# Antibody Fv design against a Bacillota hydrolase

The target is a hydrolase from Bacillota, possibly a single domain of it: MNLYISDLHFGHKAVIDFEHRPFSGIDEMDAVLIQLWNSRVTKNDQVYILGDFAFHNKKPYSWYLKQLRGQKHLVIGNHDKKLLKDAEAMSYFVSVDNYLEVTDCQSRIILSHYPIAEWNNFHHGSYLIYGHIHNRTDEAYQYMKQFDRALNAGACINNYTPSSLNELVRNNQIFKKNN

The starting Fv, numbered sequentially along its heavy (H:) and light (L:) chains, with unprefixed residues belonging to the target: VH: DVQLQESGPSLVKPSQTLSLTCSVTGDSDTRFAWSWIRKFPGNRLEYMGYVNIRGSTNYNPSLKSRISITRDTSKNQYYLDLNSVTTEDTATYYCANNGFDYWGQGTLVTVSA VL: DIVLTQSPATLSVTPGNSVSLSCRASQSVGLMLHWYQQKSHESPRLLIKYASSRESGIPSRFSGSGSGTDFTLSINSVETEDFGMYFCQQQRVGLVTFGGGTKLEIK

Predicted starting complex, target first:
């Protein structure tokens, strides 16, 4: 099955503050993120990481990637520069792109790290899954909020767990209702 | 080794603004984002919202029109302002960190004429 | 909103006996459920994170279980220091809500 998540930010102390993540520090955050991933993902699942996999991490990228189940795909985010230069880490990805289109059951899905104002087949019922803005409710969010088929895959609004299309729809509905 | 202390008036009149300060002492490394929570008579807890180091906030929708949470990083202080209070805002107010493993002692605020 | 329903509202127990406290969520919260103890005139104290992970310094007689919508806090061999209020809390989609609490009191 296809699962989606963005902005995991493995190893990133400051993201705990920025997003008010419920972790006491980096070691707890990283361990819980791995646990939640592996409790949801089986080895045959396709997991699309919509960028910002890790940042300021002191452990090698491969240390995280070897523990994560499933077939991993990377849509490149603004903090993935060092990851892209790590040949061992990059070998864990089935695909790597700045932009990706996939089919999820009968739906056409557009994958981008960034929110975009209009996407391919926008008027024909396609979904956009995006990241980057985390749990912010500023102008970018207020614009994206208008579109039921624009889904924020940020870890912080999806229970820190890779999520199916239907789970993203439900989580985004809950987030929009309260923000 | 982290300690939180709420301070402010214990009595506020209806229609006024309730203003509280949370002062944080100890290890500053783990204290970037802070939340306000209140406990009503009858033991119901309500999450109010948070502010992060960048000043970005997220508020409980039921309070969004009346609440402001701000911070002063140089003083390690976090402020709650709740506008237009009624007697239904009578509660014990707590500040807590993002993991909810550190809480202040709480301060009872009574709203009455 | 995700509503957390705790039962029973009050639980009377003789020290030395074991108890179980229930928390039920109106929608699945996965593992994102936490337990707190609050004694009279004290602040809440975090006991259990992520349904079952005991916080540092919490006695081993406290344990948590469950996932999705049904969660349990168990206290084996209740001690006199354990009496007070117990709350569950969920944090799905960044939305924080608390249960109504269970009062644990001496029989």
């Amino acid at each position: 099955m296809n699962l989606y998540i963005s902005d995991l930010h493995f190893g990133h102390k400051a993201v705990i503050d920025f997003e008010h993540r419920p972790f006491s520090g980096i070691d707890e955050m990283d361990a819980v993120l791995i646990q939640l991933w592996n409790s949801r993902v089986t080895k045959n699942d396709q997991v699309y990481i919509l960028g910002d996999f890790a940042f300021h991490n002191k452990k090698p990228y491969s240390w995280y990637l070897k523990q994560l189940r499933g077939q991993k795909h990377l849509v490149i985010g603004n903090h993935d520069k060092k990851l892209l230069k790590d040949a061992e880490a990059m070998s864990y990805f089935v695909s790597v792109d700045n932009y990706l289109e996939v089919t999820d059951c009968q739906s056409r899905i557009i994958l981008s790290h960034y929110p975009i104002a209009e996407w391919n087949n926008f008027h024909h019922g396609s979904y956009l899954i995006y990241g980057h803005i985390h749990n912010r409710t500023d102008e970018a969010y207020q614009y994206m909020k208008q579109f039921d088929r624009a889904l924020n895959a940020g870890a912080c609004i999806n229970n820190y767990t890779p999520s199916s299309l239907n789970e993203l729809v439900r989580n985004n509905q809950i987030f929009k209702k309260n923000n | 080794d982290v300690q939180l202390q709420e301070s402010g008036p214990s009595l506020v009149k209806p229609s006024q603004t309730l203003s509280l300060t949370c002062s944080v002492t100890g290890d500053s490394d783990t204290r970037f984002a802070w939340s306000w929570i209140r406990k009503f008579p009858g033991n119901r807890l309500e999450y109010m919202g948070y502010v992060n180091i960048r000043g970005s906030t997220n508020y409980n929708p039921s309070l969004k029109s009346r609440i402001s949470i701000t911070r002063d990083t140089s003083k390690n202080q976090y402020y709650l302002d709740l506008n237009s209070v009624t007697t239904e805002d009578t509660a014990t107010y707590y500040c807590a960190n993002n993991g909810f493993d550190y809480w202040g002692q709480g301060t009872l605020v009574t709203v009455s004429a | 909103d995700i509503v957390l329903t705790q039962s029973p509202a009050t639980l009377s127990v003789t020290p030395g006996n074991s108890v179980s406290l229930s928390c039920r969520a109106s929608q699945s919260v996965g593992l994102m459920l936490h337990w707190y103890q609050q004694k009279s005139h004290e602040s809440p104290r975090l006991l259990i994170k992520y349904a079952s992970s005991r916080e540092s310094g919490i006695p081993s007689r406290f344990s948590g279980s469950g996932s999705g919508t049904d969660f349990t806090l168990s206290i084996n061999s209740v001690e006199t220091e354990d009496f007070g209020m117990y709350f569950c809390q969920q944090q799905r989609v960044g939305l924080v809500t608390f249960g109504g609490g269970t009062k644990l009191e001496i029989k």

All structures and outcomes here are computed predictions, not laboratory measurements.

## Round 1: H:Asn58 to Arg

For H:Asn58 to Arg, predicted binding is lower. In CDR-H2, the asparagine hydrogen-bonds to Asn179. Arginine keeps that bond and reaches Asn135, contacting it and bonding to its backbone, while L:Leu31 picks up Gln35 and L:Tyr50 picks up Glu28. These added contacts do not explain the decline, and the starting design stays.

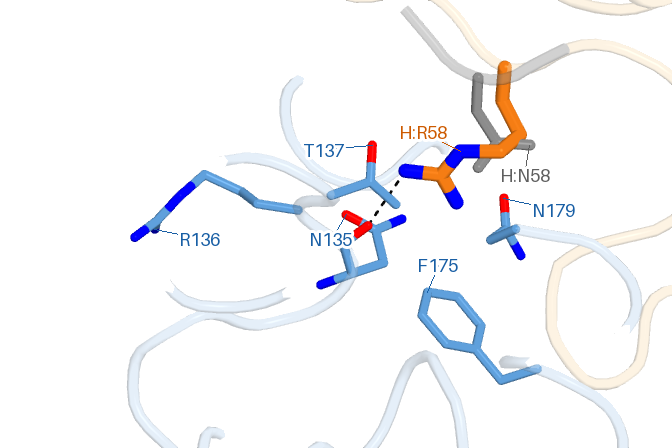
H:Asn58 to Arg near Asn135 and Asn179, with the old side chain gray, the new one orange and target residues blue. The close-ups each come from a single predicted structure, whose polar contacts are dashed; only those that persist from model to model count as bonds in the text.

## Round 2: H:Asp29 to Ser and H:Tyr50 to Phe

Built from the starting design, this variant is predicted to be much the weaker binder. H:Asp29 in CDR-H1 forms a salt bridge with Lys13, and H:Tyr50 in CDR-H2 rests against His20 and hydrogen-bonds to Asn135. The swaps remove a charge and a hydroxyl, either of which could matter. The variant cannot be placed reliably on the target.

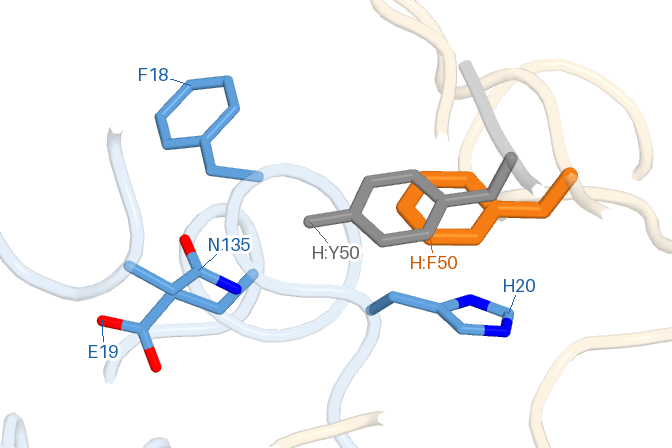
H:Tyr50 to Phe beside His20 and Asn135.

## Round 3: H:Ile53 to His

According to the prediction, the H:Ile53 to His variant binds far worse than the best design so far. This CDR-H2 isoleucine lies against Asp17 and Phe18, and its backbone bonds to Asp17. Histidine leaves the binding geometry uncertain; a polar ring may be a poor substitute for an aliphatic group beside Phe18.

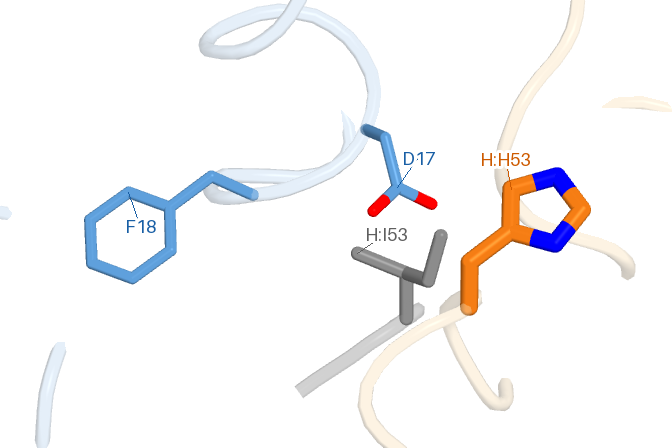
H:Ile53 to His beside Asp17 and Phe18.

## Round 4: H:Asp29 to Tyr and H:Tyr50 to His

Once these swaps are introduced, the Fv becomes a much weaker binder in the model. Tyrosine cannot supply the charge that pairs with Lys13, and the shorter histidine may not reach Asn135. No dependable complex emerges, and because both positions again change together, their effects cannot be separated.

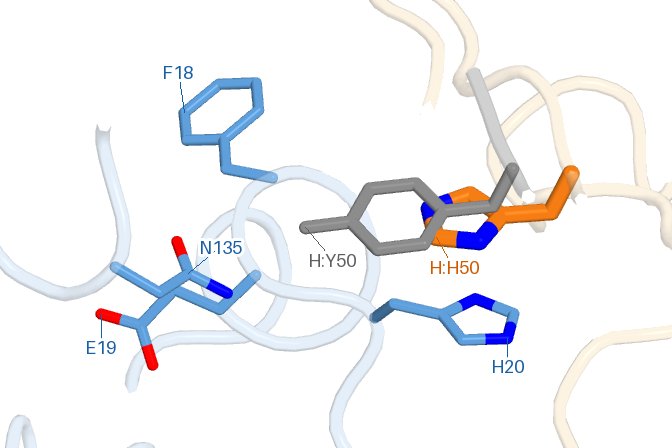
H:Tyr50 to His beside His20 and Asn135.

## Round 5: H:Ser35 to Arg and L:Leu95 to Ile

For this pair, computed binding is far lower. H:Ser35 in CDR-H1 hydrogen-bonds to His20, and L:Leu95 in CDR-L3 touches Asn178. The variant has no trustworthy placement. Arginine may crowd the space around His20, although the altered branching at L:95 could also contribute.

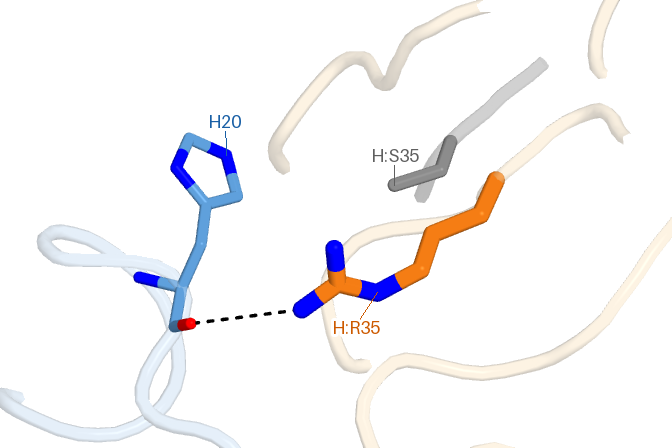
H:Ser35 to Arg beside His20.

## Round 6: H:Asn58 to Gly

The H:Asn58 to Gly variant is expected to be far weaker than the starting design, and its position on the target is uncertain. Glycine removes the side chain that bonds to Asn179 and may loosen the backbone. That bond cannot be the whole story, since arginine keeps it and also falls short.

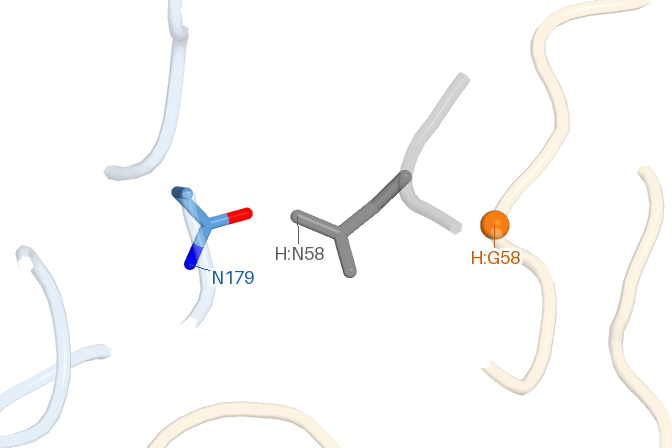
H:Asn58 to Gly beside Asn179.

## Round 7: H:Tyr59 to Ile and L:Leu31 to Phe

The model has this variant binding much worse than the best design so far. H:Tyr59 in CDR-H2 has no consistent target contact, while L:Leu31 in CDR-L1 meets Leu36 in a hydrophobic pairing. Phenylalanine may be too bulky against that helix, or losing the tyrosine may disturb the antibody itself. With no reliable complex, both remain possible.

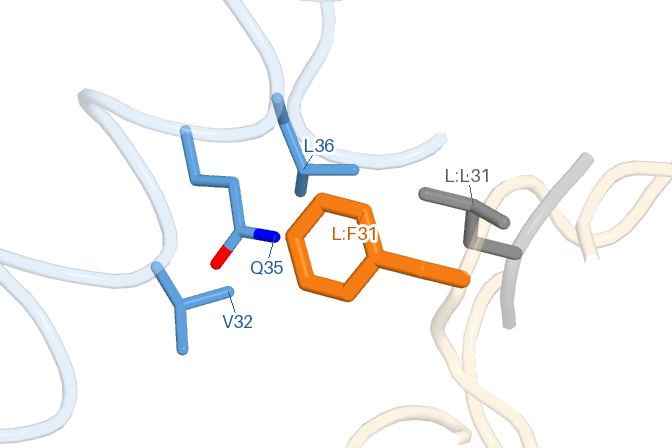
L:Leu31 to Phe near Val32, Gln35 and Leu36.

## Round 8: H:Asn52 to Val

With H:Asn52 to Val, the Fv becomes a far weaker predicted binder and cannot be positioned with confidence. This CDR-H2 asparagine sits against Asp17 and hydrogen-bonds to the Phe18 backbone. Valine is similar in size but has no side-chain donor or acceptor, which suggests that polarity matters here.

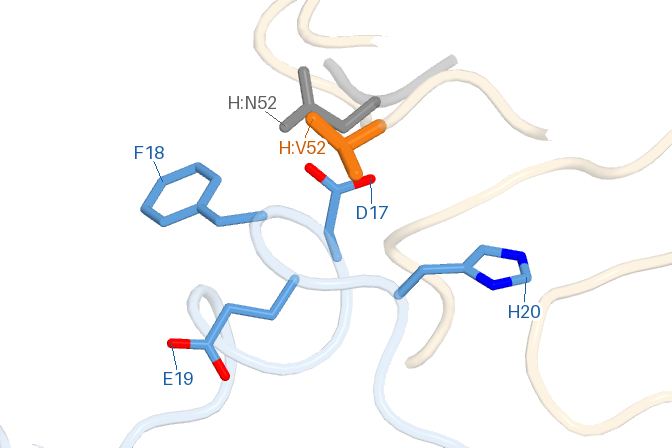
H:Asn52 to Val, laid onto the earlier design's pose, near Asp17 and Phe18.

## Round 9: H:Gly99 to Ala

For H:Gly99 to Ala, predicted binding is higher. The CDR-H3 glycine only grazes Pro22, whereas alanine brushes Pro22, Phe23 and Ser24. Elsewhere, H:Phe32 gains contact with Ile16, and H:Arg31 comes near the similarly charged Lys13. The methyl group may fill a small gap or steady the loop. This swap is carried forward.

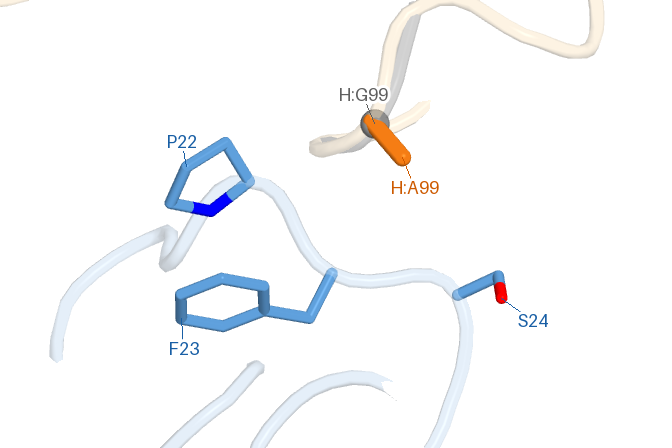
H:Gly99 to Ala beside Pro22, Phe23 and Ser24.

## Round 10: H:Ser35 to Gly and L:Val93 to Ile

Built on the H:Ala99 design, this variant is computed to be much the weaker binder. Glycine gives up the hydroxyl that bonds to His20. L:Val93 in CDR-L3 nestles among Ile157, Asn171, Ile174 and Phe175, a largely hydrophobic pocket that isoleucine might overfill. The modelled complex is too uncertain to favor either explanation.

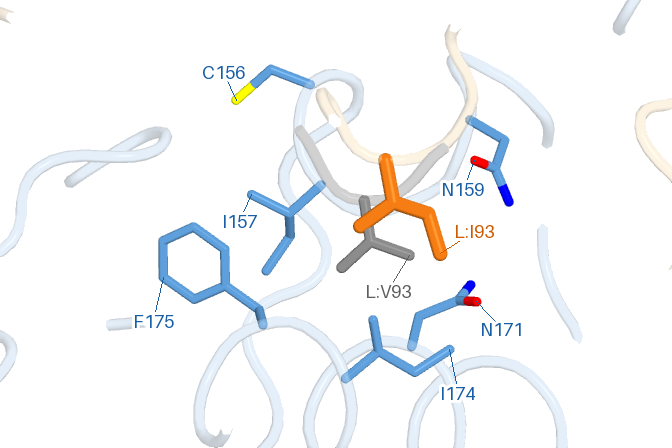
L:Val93 to Ile among Ile157, Asn171, Ile174 and Phe175.

## Round 11: H:Ala33 to Val and L:Lys49 to Arg

According to the prediction, this variant binds far worse than the best design so far, with no settled placement. H:Ala33 in CDR-H1 touches His20 and bonds to Asp17 through its backbone, so a branched side chain may not fit. Framework residue L:Lys49 forms a salt bridge with Glu28; arginine retains the charge but changes its reach. Neither swap is isolated.

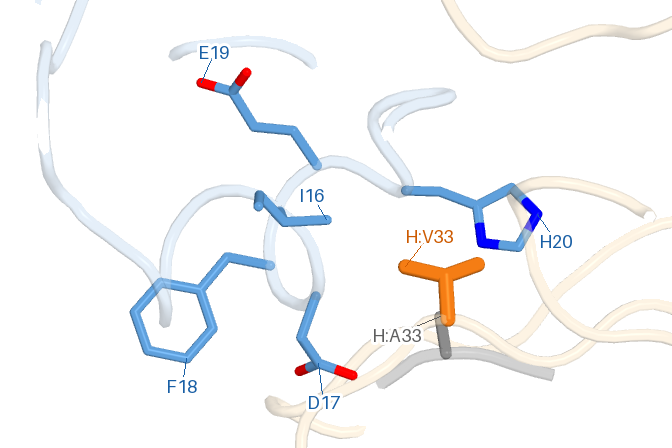
H:Ala33 to Val, laid onto the earlier design's pose, near Asp17 and His20.

## Round 12: H:Asn58 to Thr

Once H:Asn58 to Thr is introduced, the Fv becomes a weaker binder in the model. The hydrogen bond to Asn179 gives way to a faint contact. Together with arginine and glycine, this suggests that the site suits both the length and the amide of asparagine.

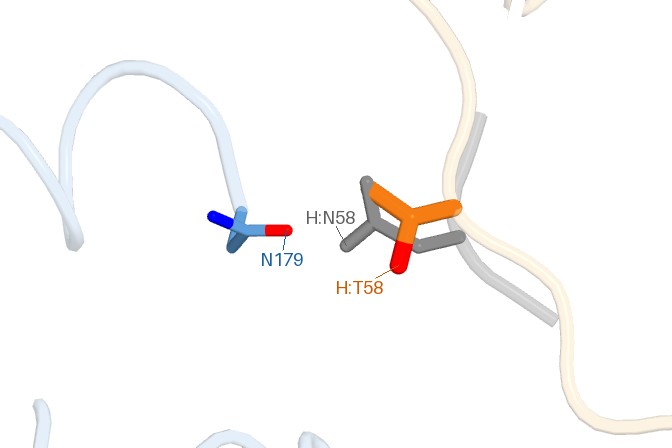
H:Asn58 to Thr beside Asn179.

## Round 13: L:Tyr50 to Ser

For L:Tyr50 to Ser, expected binding is far lower. This CDR-L2 tyrosine lies against Phe23, Glu28 and Val32, and hydrogen-bonds to Glu28 and the Pro22 backbone. Serine merely skims Val32. H:Asp101 gains a bond to Ser24, while L:Met32 loses Asn159 and H:Arg31 moves away from Lys13. The ring probably supplies both the surface and the reach that a hydroxyl alone lacks.

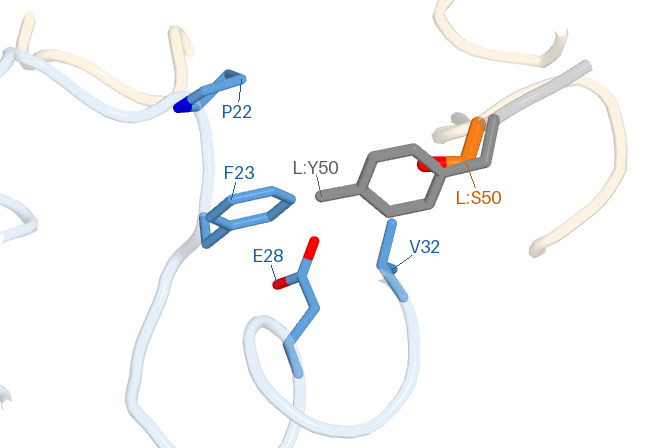
L:Tyr50 to Ser near Pro22, Phe23, Glu28 and Val32.

## Round 14: H:Ala33 to Ser and L:Arg92 to His

Built on the H:Ala99 design, this variant is predicted to be the stronger binder. H:Ser33 keeps the backbone bond to Asp17 and the His20 contact, adding closer contact with Asp17 and a hydrogen bond to His20. In CDR-L3, histidine preserves arginine's contact with Asn159 and bond to Asn171, and also bonds to Asn159. Meanwhile, H:Phe32 loses Ile16 and H:Arg31 leaves the vicinity of Lys13. Either new hydrogen bond could help, and both swaps are carried forward.

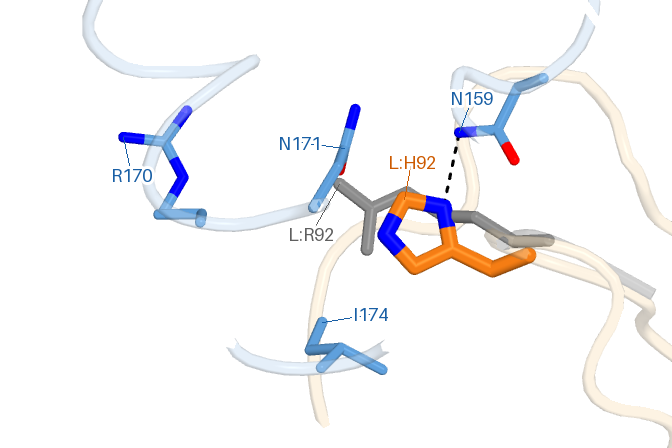
L:Arg92 to His near Asn159, Arg170 and Asn171.

## Round 15: H:Ser33 to Ala and H:Asn98 to Ile

The model has this variant binding far worse than the best design so far. H:Asn98 in CDR-H3 touches His20 and bonds to the backbones of Arg21 and Phe23; isoleucine only leans on Pro22. At H:33, alanine loses serine's bonds and scarcely reaches Asp17. H:Ser35 loses its His20 bond, and H:Asn52 and H:Ile53 lose their bond and contact, respectively, with Phe18. New contacts with Lys13, Ser24 and His20 apparently do not compensate. Earlier designs tolerate H:Ala33, so isoleucine is the likelier cause, though it is not tested alone.

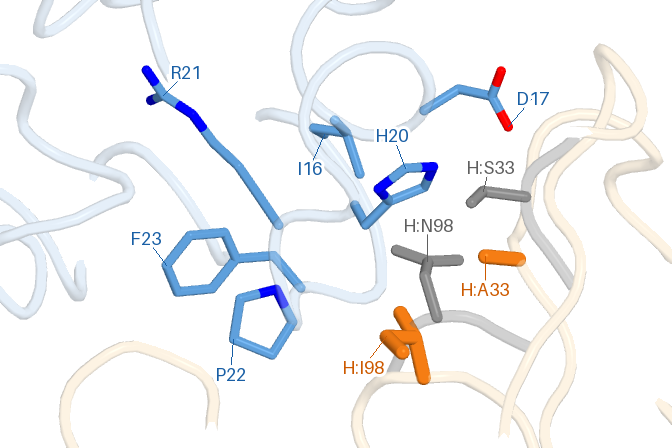
H:Asn98 to Ile and H:Ser33 to Ala near Asp17, His20, Arg21, Pro22 and Phe23.

## The final design

The best design overall comes from round 14 and carries H:Gly99 to Ala, H:Ala33 to Ser and L:Arg92 to His: VH: DVQLQESGPSLVKPSQTLSLTCSVTGDSDTRFSWSWIRKFPGNRLEYMGYVNIRGSTNYNPSLKSRISITRDTSKNQYYLDLNSVTTEDTATYYCANNAFDYWGQGTLVTVSA VL: DIVLTQSPATLSVTPGNSVSLSCRASQSVGLMLHWYQQKSHESPRLLIKYASSRESGIPSRFSGSGSGTDFTLSINSVETEDFGMYFCQQQHVGLVTFGGGTKLEIK

It is predicted to bind far better than the start, with a confidently modelled interface.

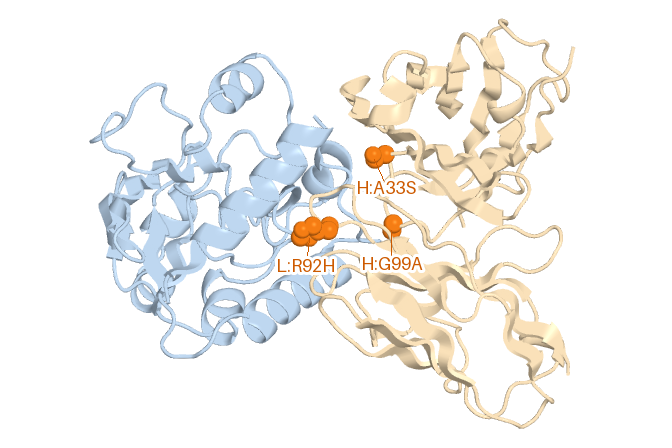
The final complex, with the target pale blue, the binder pale orange and side chains that differ from the start as orange spheres.

## What this target wants

The predictions favor compact polar residues along the target's Asp17 to Phe23 stretch. H:Ser33 and H:Ser35 bond to His20, joined by H:Tyr47, while H:Asn52 and H:Asn98 bond to the target backbone. Beside these, the model prefers aliphatic H:Ile53 against Phe18 and small H:Ala99 against Phe23. It also favors asparagine at H:58, facing Asn179, and tyrosine at L:50, spanning Pro22, Phe23 and Val32.

Evidence from paired swaps is less specific. It supports keeping H:Tyr50 by His20 and Asn135, L:Leu31 against Leu36, L:Lys49 opposite Glu28, L:His92 between Asn159 and Asn171, and L:Val93 in the pocket lined by Ile157, Ile174 and Phe175.

The predictions argue against replacing backbone-binding asparagines with hydrophobic residues, shrinking L:Tyr50 or, more tentatively, adding bulk around His20. The favored variants preserve the central hydrogen bonds and make small additions, but extra contacts alone do not guarantee better predicted binding.